# Designing an antibody Fv against the GAF domain of PA2567

The target is the GAF domain of the cyclic di-GMP phosphodiesterase PA2567 from Pseudomonas aeruginosa.

Target sequence: DEVFEEILAAATSYFQTPIALISILDHQRQWFRASIGLDIRQTPRRDSFCAYAILGKGVFEVADATLDPRFRDNPYVQGEPRIRFYAGAPLATAEGLNLGSLCVIDREPRGPLAERDVAMLEHFARLVMA

Starting Fv, with VH and VL each numbered sequentially: VH: QVQLVQSGAEVKKPGASVKVSCKASGYSFFKYYYNWMRQAPGQGLEWMGWIYLPSGRITYADKFQGRVTFTLDTSISTAYMELSRLRSDDTAVYYCARESSPLLAIEYWGQGTLVTVSS VL: DVVMTQSPLSLPVTLGQPASISCRSSQSDVFHPDVQGLHWYLQKPGQSPQLLIYLASYRFSGVPDRFSGSGSGTDFTLKISRVEAEDVGVYYCMQSINGLDTFGQGTKLEIK

Backbone model:
């Protein structure tokens, strides 16, 4: 718990985002193993950005969720917390199974992450799995 | 506009190697997956693998493991695929293509490079 | 070891009529029940393939709304509501599971 909270604090400080989450998916829901900037503790899996992040090979980014047909009608985009920017790195086991994501979220749109920022988010995700 | 421009057609003998280039323009080259596919004459598409630019991580399709190498030269925004120990059944059009994180899909393709392997 | 099977392999269609192409995977992606890593491509004669539909059901930018995709698990469908002359070519499905991509064998659509 303390280690995860420290990793999230480093992530929000580095990315200057109001929200950072360690999100885990099960068959029905997304739940937050740790969180900064968000009071809710879980959502339905079908409403998560994380469900898309775990399909990918690396960091999954959404620059402005209101412009994305996958997310613009999402209840967390249309209502609180009014997600605009999302970036998530998959939390992969040694066997390559993606359990969830480490993500940073902003209520304002952002341009694409720079190369070093992608590497940093992936590094935080590896620390979570260690 | 997004463009992937591949090197020109090649004729090779069995046992040789070929290196196909794929130059990106119209966007920042970094943070994409560069996929390679091929298509033998009159046949369907066959995936060969990808390279992920930020980390250099690579996945090769099992069929090509040991014969194919993907590399990148970020200074000239160019991806490369080298296939060694060529056989006549490697005759195909080879494609590079960009896959993006937002779409989670291969989205833009190069024009293709015909590689002919004949004795 | 994923095998993608398309049907039909040859699809002659009268201009203006609907067309439907099926793609079946040998493997369900049980770890991703909400988001389908299946995509549809069109290769027009003499051209490189182009993306039509991503993640089973989303049209890529610029793709006409007469194209639609659906399906989940192992069974996926591409539909064209009214075939136009420019739709001639070979259609491929492609499934991505755990970073490994597999194309179907292709469906050649022709105007009869």
């Amino acid at each position: 718990d303390e280690v995860f909270e420290e990793i999230l604090a480093a992530a929000t400080s580095y990315f200057q985002t109001p929200i950072a989450l360690i999100s885990i998916l099960d068959h029905q829901r997304q739940w937050f193993r740790a969180s900064i900037g968000l009071d809710i503790r879980q959502t339905p899996r079908r409403d998560s950005f994380c469900a898309y992040a775990i399909l990918g090979k690396g960091v999954f980014e959404v620059a402005d969720a209101t412009l994305d047909p996958r997310f613009r009608d999402n209840p967390y985009v249309q209502g609180e917390p009014r997600i605009r920017f999302y970036a998530g790195a998959p939390l992969a086991t040694a066997e390559g199974l993606n359990l969830g994501s480490l993500c940073v979220i902003d209520r304002e749109p952002r341009g694409p992450l720079a190369e070093r920022d992608v590497a940093m988010l992936e590094h935080f995700a590896r620390l979570v799995m260690a | 506009q997004v463009q992937l421009v591949q090197s020109g057609a090649e004729v090779k003998k069995p046992g040789a190697s070929v290196k196909v280039s794929c130059k990106a323009s119209g966007y920042s080259f970094f943070k994409y997956y560069y996929n390679w596919m091929r298509q033998a004459p009159g046949q369907g598409l066959e995936w060969m693998g990808w390279i992920y630019l930020p980390s250099g991580r690579i996945t090769y399709a099992d069929k090509f493991q040991g014969r194919v190498t993907f590399t990148l030269d970020t200074s000239i925004s160019t991806a490369y695929m080298e296939l060694s120990r060529l056989r006549s059944d490697d005759t195909a059009v080879y494609y590079c293509a960009r896959e993006s994180s937002p779409l989670l899909a291969i989205e833009y393709w190069g024009q293709g490079t015909l590689v002919t392997v004949s004795s | 070891d994923v095998v993608m099977t398309q049907s039909p392999l040859s699809l002659p269609v009268t201009l203006g009529q609907p067309a439907s192409i099926s793609c079946r995977s040998s493997q369900s992606d049980v770890f991703h029940p909400d988001v389908q890593g299946l995509h549809w491509y069109l290769q027009k004669p003499g051209q490189s393939p182009q993306l039509l539909i991503y993640l089973a059901s989303y049209r890529f930018s610029g793709v006409p709304d007469r194209f639609s995709g659906s399906g989940s698990g192992t069974d996926f469908t591409l539909k064209i509501s009214r075939v136009e002359a420019e739709d001639v070519g070979v259609y491929y499905c492609m499934q991505s599971i755990n970073g490994l991509d597999t194309f179907g064998q292709g469906t050649k659509l022709e105007i009869k």

Every structure here is a prediction, and every outcome is computed from such structures rather than measured.

## The VL CDR1 and VH CDR3 loops

Trial 1 makes the replacement VL p.Pro33Asp, at a proline that rests against target Arg45. The variant ranks lower than the starting design, which remains the current lead. The aspartate hydrogen-bonds to target His27, but VL Asp34 loses its salt bridge to target Arg45, and VL His32 its bond to the backbone of target Ile54. Proline's rigidity probably helps to position these neighbours.

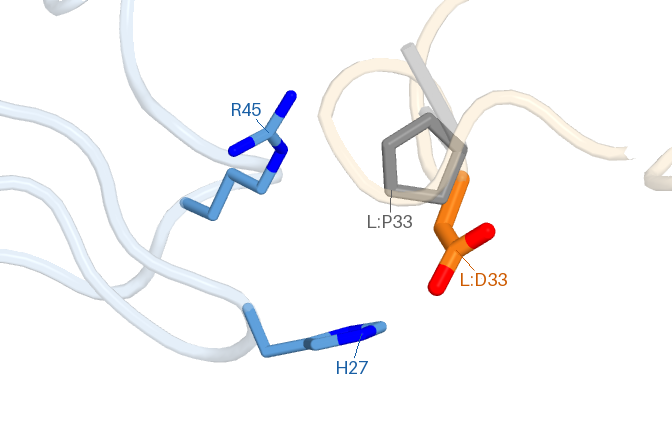
VL p.Pro33Asp near target His27 and Arg45, with the old side chain in gray, the new one in orange and target residues in blue. Only one of the repeated predictions is pictured each time, with dashes for its possible hydrogen bonds; a bond that most other predictions lack is treated as absent in the text.

Trial 2 tests VL p.His32Asn. The histidine lies against target Ile54 and Leu55 and bonds to the backbone of the former. The ranking is essentially unchanged, and the replacement is set aside. Asparagine still touches target Ile54 and hydrogen-bonds to target Arg45 and the Ala51 backbone, apparently an even exchange.

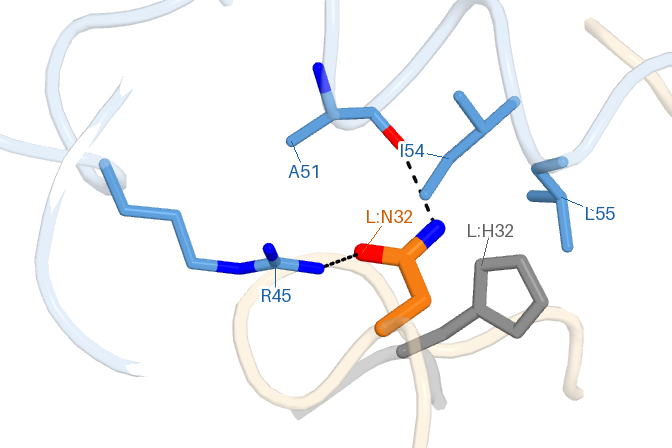
VL p.His32Asn beside target Arg45, Ala51, Ile54 and Leu55.

Trial 3 combines VH p.Pro102Thr/VL p.His32Asn. The proline's backbone bonds to target Arg70, while the histidine meets target Ile54 and Leu55. This pair ranks higher and becomes the current lead. VH Thr102 keeps the proline's bond and adds one to the backbone of target Glu61, although VH Ser101 loses bonds to that stretch of backbone. VL Asn32 again bonds to target Ala51. Since asparagine alone makes little difference, the gain probably depends on threonine and its hydroxyl, possibly with asparagine's help.

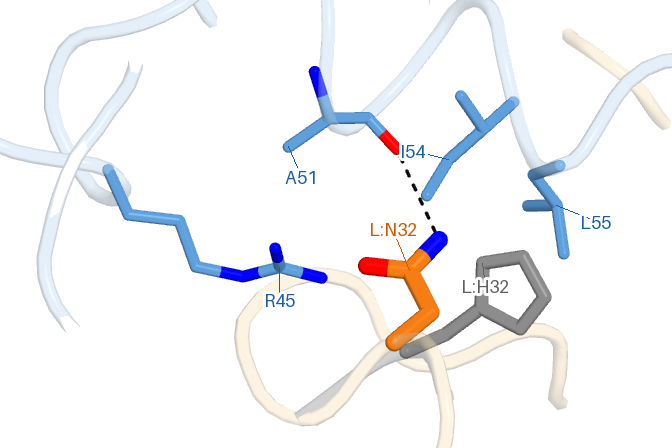
The VL p.His32Asn half of the pair, with target Arg45, Ala51, Ile54 and Leu55.

## Around target Leu55, Lys57 and Glu115

Trial 4 reverses a charge in CDR2 with VH p.Arg57Asp, where arginine hydrogen-bonds to the backbone of target Lys57. It ranks about level with the current lead and is not kept. Aspartate only grazes target Arg126, which suggests that the arginine's bond contributes little.

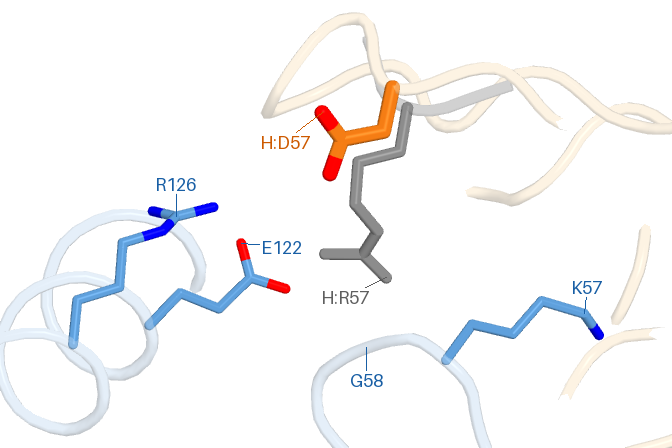
VH p.Arg57Asp with target Lys57, Gly58, Glu122 and Arg126.

In trial 5, VH p.Phe30Ala removes a CDR1 ring that leans on target Glu115, a helix residue. The design ranks higher and is carried forward. Alanine touches the same glutamate, so the contacts do not explain the gain. A large hydrophobic ring may simply be a poor neighbour for a charged side chain.

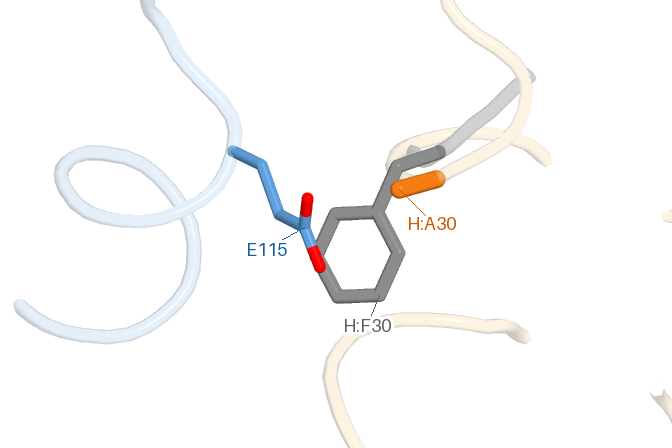
VH p.Phe30Ala next to target Glu115.

Trial 6 introduces VH p.Glu99Tyr in CDR3, where glutamate lies against target Lys57 and forms a salt bridge with it. A slightly higher rank makes this the current lead. Tyrosine only brushes target Gly56 and Lys57, while VH Lys31 gains contact with target Glu115. The salt bridge may not have repaid the cost of stripping water from the glutamate.

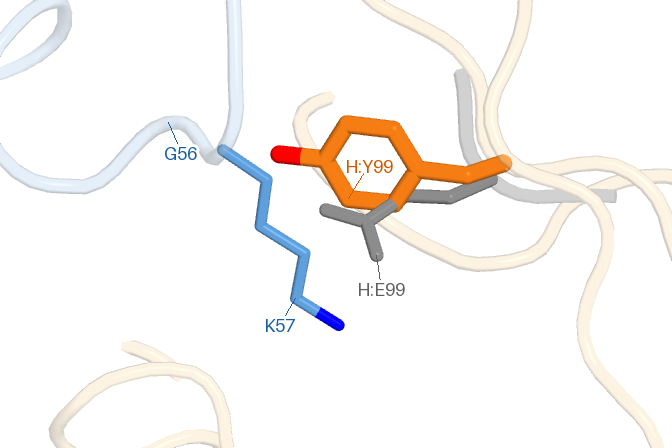
VH p.Glu99Tyr beside target Gly56 and Lys57.

Trial 7 applies VH p.Arg57Asp to this background, in which arginine still bonds to the backbone of target Lys57. The rank scarcely moves, and the current lead stays. Aspartate finds no stable partner; VH Trp50 loses contact with target Lys57, and VH Ser28 reaches target Glu115. The arginine again seems dispensable.

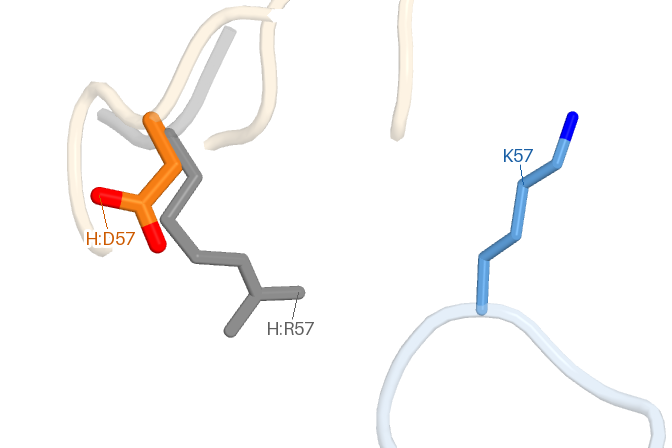
VH p.Arg57Asp and target Lys57.

Trial 8 makes VL p.Gly37Leu, at a CDR1 glycine in marginal contact with target Leu55. The result ranks lower, so glycine stays. Leucine does settle against target Leu55, but hydrogen bonds disappear between VL Asn32 and target Ala51, VH Ser101 and target Glu61, and VH Arg57 and target Lys57. Added bulk, or the loss of glycine's backbone freedom, probably disturbs the wider fit.

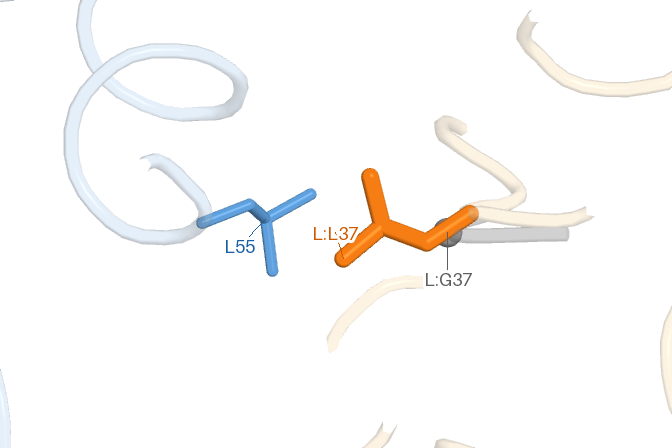
VL p.Gly37Leu next to target Leu55.

Trial 9, VH p.Arg57Tyr, puts an aromatic ring in place of the arginine bonded to the backbone of target Lys57. The two designs rank alike, and arginine is retained. Tyrosine makes no lasting contact with the target, consistent with a position that tolerates very different side chains.

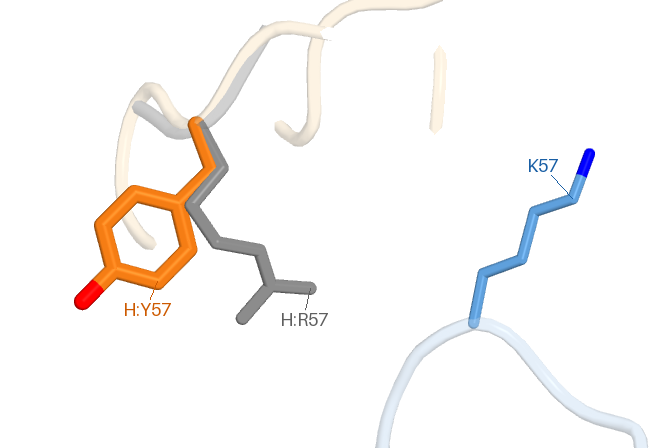
VH p.Arg57Tyr and target Lys57.

Trial 10 tests VH p.Tyr33Val in CDR1. The tyrosine lies along target Lys57 and hydrogen-bonds to its backbone. This variant ranks higher and takes over as the current lead. Valine still touches the lysine, although both the tyrosine's bond and that of VH Arg57 are gone. Target Glu115 now contacts VH Ser28 and bonds to the backbones of VH Phe29 and Ala30. A smaller side chain may let VH sit more comfortably against the target.

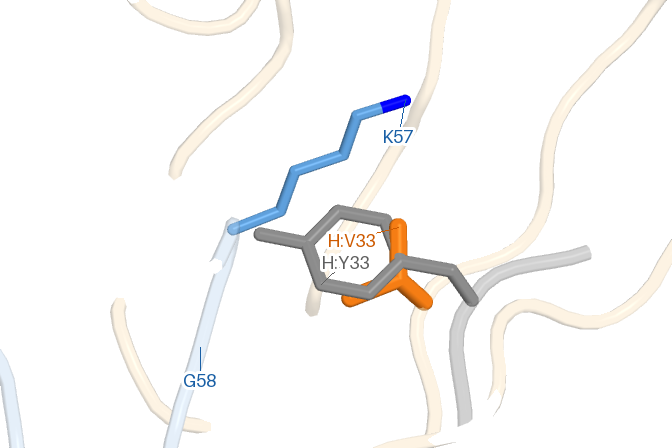
VH p.Tyr33Val beside target Lys57 and Gly58.

## Target Glu61, the helix bearing Glu122 and nearby loops

Trial 11 makes VH p.Lys31Trp. The lysine forms a salt bridge with target Glu61, bonds to the backbone of target Leu113 and touches target Glu115 and Val118. Tryptophan ranks lower and is dropped. It reaches all the same residues but cannot form the salt bridge, and the contacts that target Glu115 gained in trial 10 vanish. Losing the positive charge in this acidic patch is a likely cause.

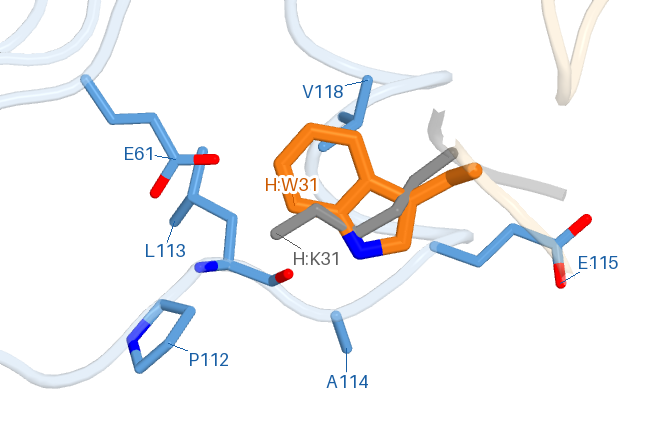
VH p.Lys31Trp among target Glu61, Leu113, Glu115 and Val118.

Trial 12 pairs VH p.Ser55Gln/VH p.Tyr99Asn. In the current lead, the serine touches target Glu122, and the tyrosine now rests on target Lys57 and bonds to its backbone. No clear change in rank follows, and neither replacement is kept. Glutamine preserves the serine's contact, asparagine only skims the lysine, and VH Asn35 loses its bond to that lysine. Unless the two effects cancel, VH position 99 seems not to need a ring.

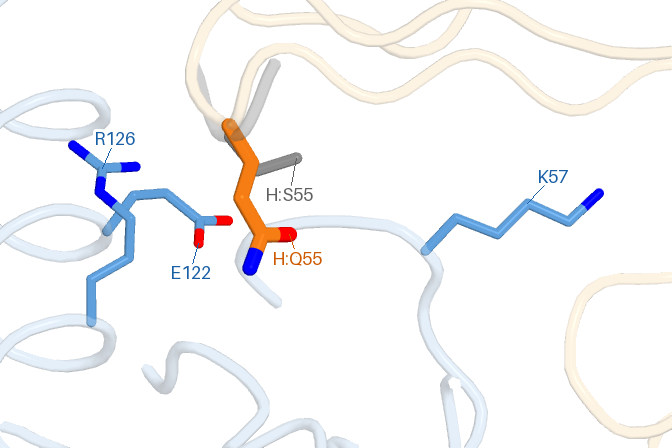
VH p.Ser55Gln with target Lys57, Glu122 and Arg126.

Trial 13, VH p.Lys31Arg, revisits the lysine that links target Glu61 and Leu113. Arginine ranks on a par with lysine, which stays. It preserves both the salt bridge and the bond to the backbone, yet loses the same neighbouring contacts with target Glu115 as tryptophan does. The comparison points to charge or shape, rather than those contacts, as the reason tryptophan ranks lower.

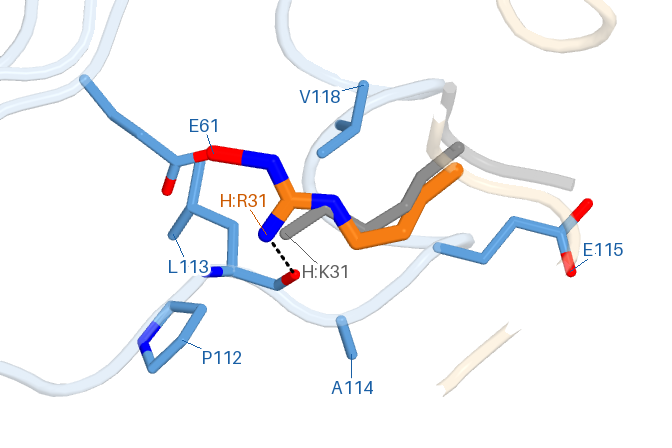
VH p.Lys31Arg among target Glu61, Leu113, Glu115 and Val118.

In trial 14, VH p.Ser28Gly removes a side chain at a position touching target Glu115. The ranking holds steady, as does the current lead. Glycine hardly reaches the glutamate, and VH Leu104 loses contact with target Leu55; neither contact appears decisive.

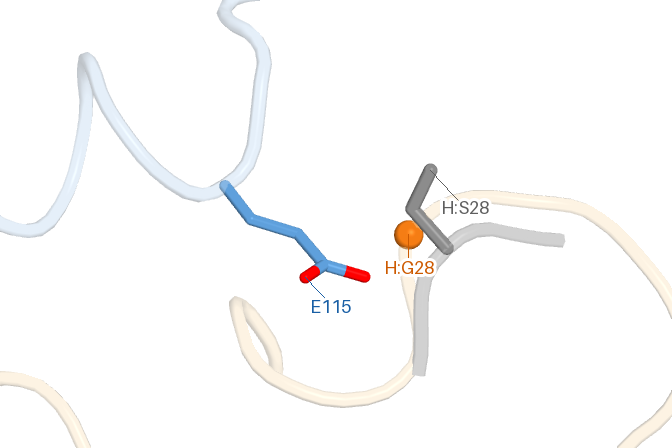
VH p.Ser28Gly next to target Glu115.

Trial 15 returns to VH p.Arg57Asp, with the arginine now only skirting target Ala92, Gly96 and Asn98. The variant ranks about the same and is not adopted. This time aspartate forms a salt bridge with target Arg126, which trades its bond to the backbone of VH Pro54 for one to VH Ser55. VH Asn35 also releases target Lys57, so gains and losses may balance.

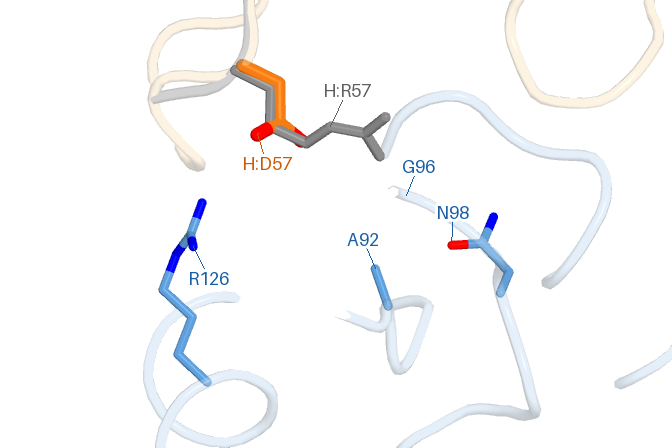
VH p.Arg57Asp with target Ala92, Gly96, Asn98 and Arg126.

Trial 16 combines VH p.Ser101Glu/VL p.Phe31Tyr. The serine pairs backbone to backbone with target Glu61; the phenylalanine touches target Leu97 and bonds through its backbone to target Arg45. Together the replacements rank lower, and both are discarded. Tyrosine reproduces the phenylalanine's contacts, whereas glutamate loses the backbone pairing and lies against target Gly58. Bonds to target Lys57, Glu115 and Arg126 are lost too. A longer, acidic side chain near target Glu61 is the likelier cause, but neither replacement is tested alone.

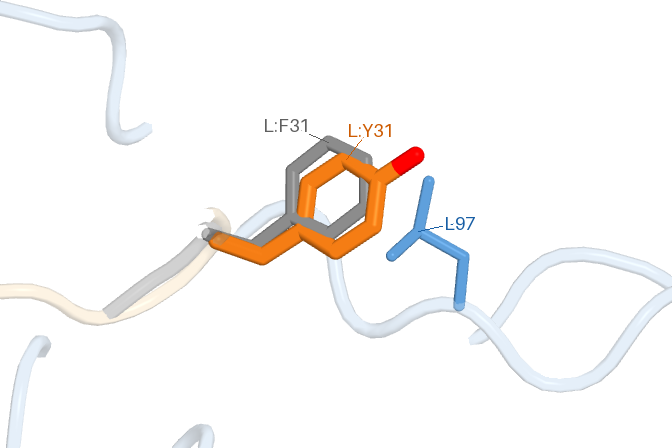
VL p.Phe31Tyr beside target Leu97.

Trial 17 tests VH p.Tyr52Met in CDR2. The tyrosine contacts target Gly58 and Glu122, and hydrogen-bonds to that glutamate and the backbone of target Val59. Methionine earns a similar rank, leaving the current lead in place. It lies against target Lys57 and Gly58 without those bonds. VH CDR1 loses contacts with target Glu115, but VH Pro54 newly meets target Glu115 and Ala119, which may compensate.

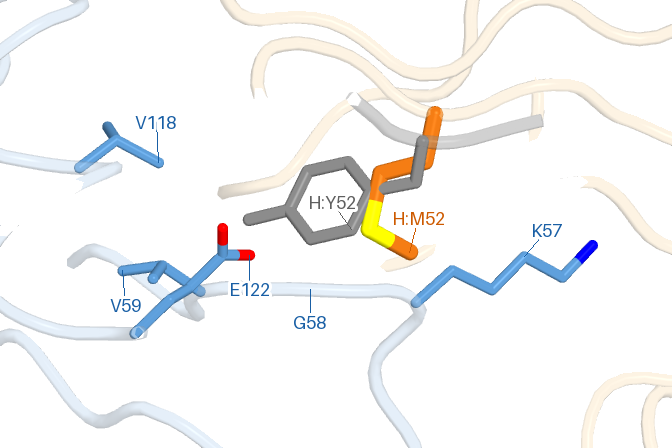
VH p.Tyr52Met among target Lys57, Gly58, Val59, Val118 and Glu122.

## The whole interface

The best design overall comes from trial 10 and carries VH p.Phe30Ala/p.Tyr33Val/p.Glu99Tyr/p.Pro102Thr with VL p.His32Asn. It ranks far higher than the start, and its interface is predicted with confidence.

Final sequence: VH: QVQLVQSGAEVKKPGASVKVSCKASGYSFAKYVYNWMRQAPGQGLEWMGWIYLPSGRITYADKFQGRVTFTLDTSISTAYMELSRLRSDDTAVYYCARYSSTLLAIEYWGQGTLVTVSS VL: DVVMTQSPLSLPVTLGQPASISCRSSQSDVFNPDVQGLHWYLQKPGQSPQLLIYLASYRFSGVPDRFSGSGSGTDFTLKISRVEAEDVGVYYCMQSINGLDTFGQGTKLEIK

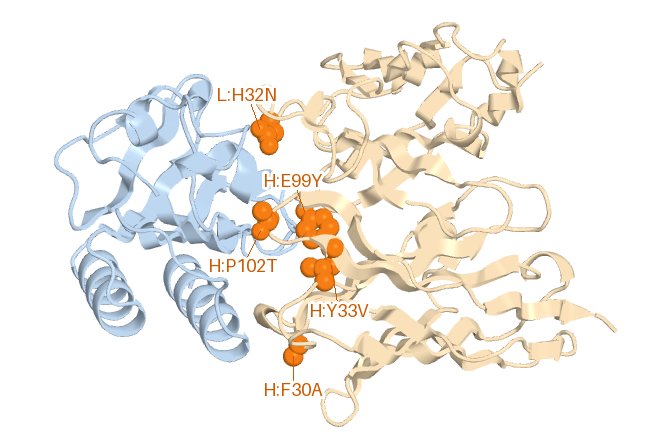
The final complex, with the target in pale blue, the binder in pale orange and side chains that differ from the start as orange spheres.

In VH CDR1, the predictions favor lysine or arginine at position 31, facing target Glu61, with compact residues nearby: alanine at 30 and valine at 33. In VH CDR3, they favor threonine at 102, which joins Ser101 in bonding to the backbone of target Glu61, and slightly prefer neutral tyrosine to glutamate at 99. Target Lys57 still has a salt bridge partner in VL Asp101, and is also met by VH Val33, Asn35, Trp50 and Tyr99.

The modelled hydrophobic contacts centre on target Tyr52, covered by VH Leu104, VL Val35 and VL Leu55, although no trial varies these. In VL CDR1, where Asp34 pairs with target Arg45, the predictions favor keeping Pro33 and Gly37, while position 32 accepts histidine or asparagine in the starting background.

The replacements they disfavor are tryptophan at VH 31, aspartate at VL 33, leucine at VL 37 and, less certainly, glutamate at VH 101. Those tried at VH 28, 52 and 57 make little difference. Overall, predicted binding appears to depend more on how well the loops fit the target than on adding bulk or another salt bridge.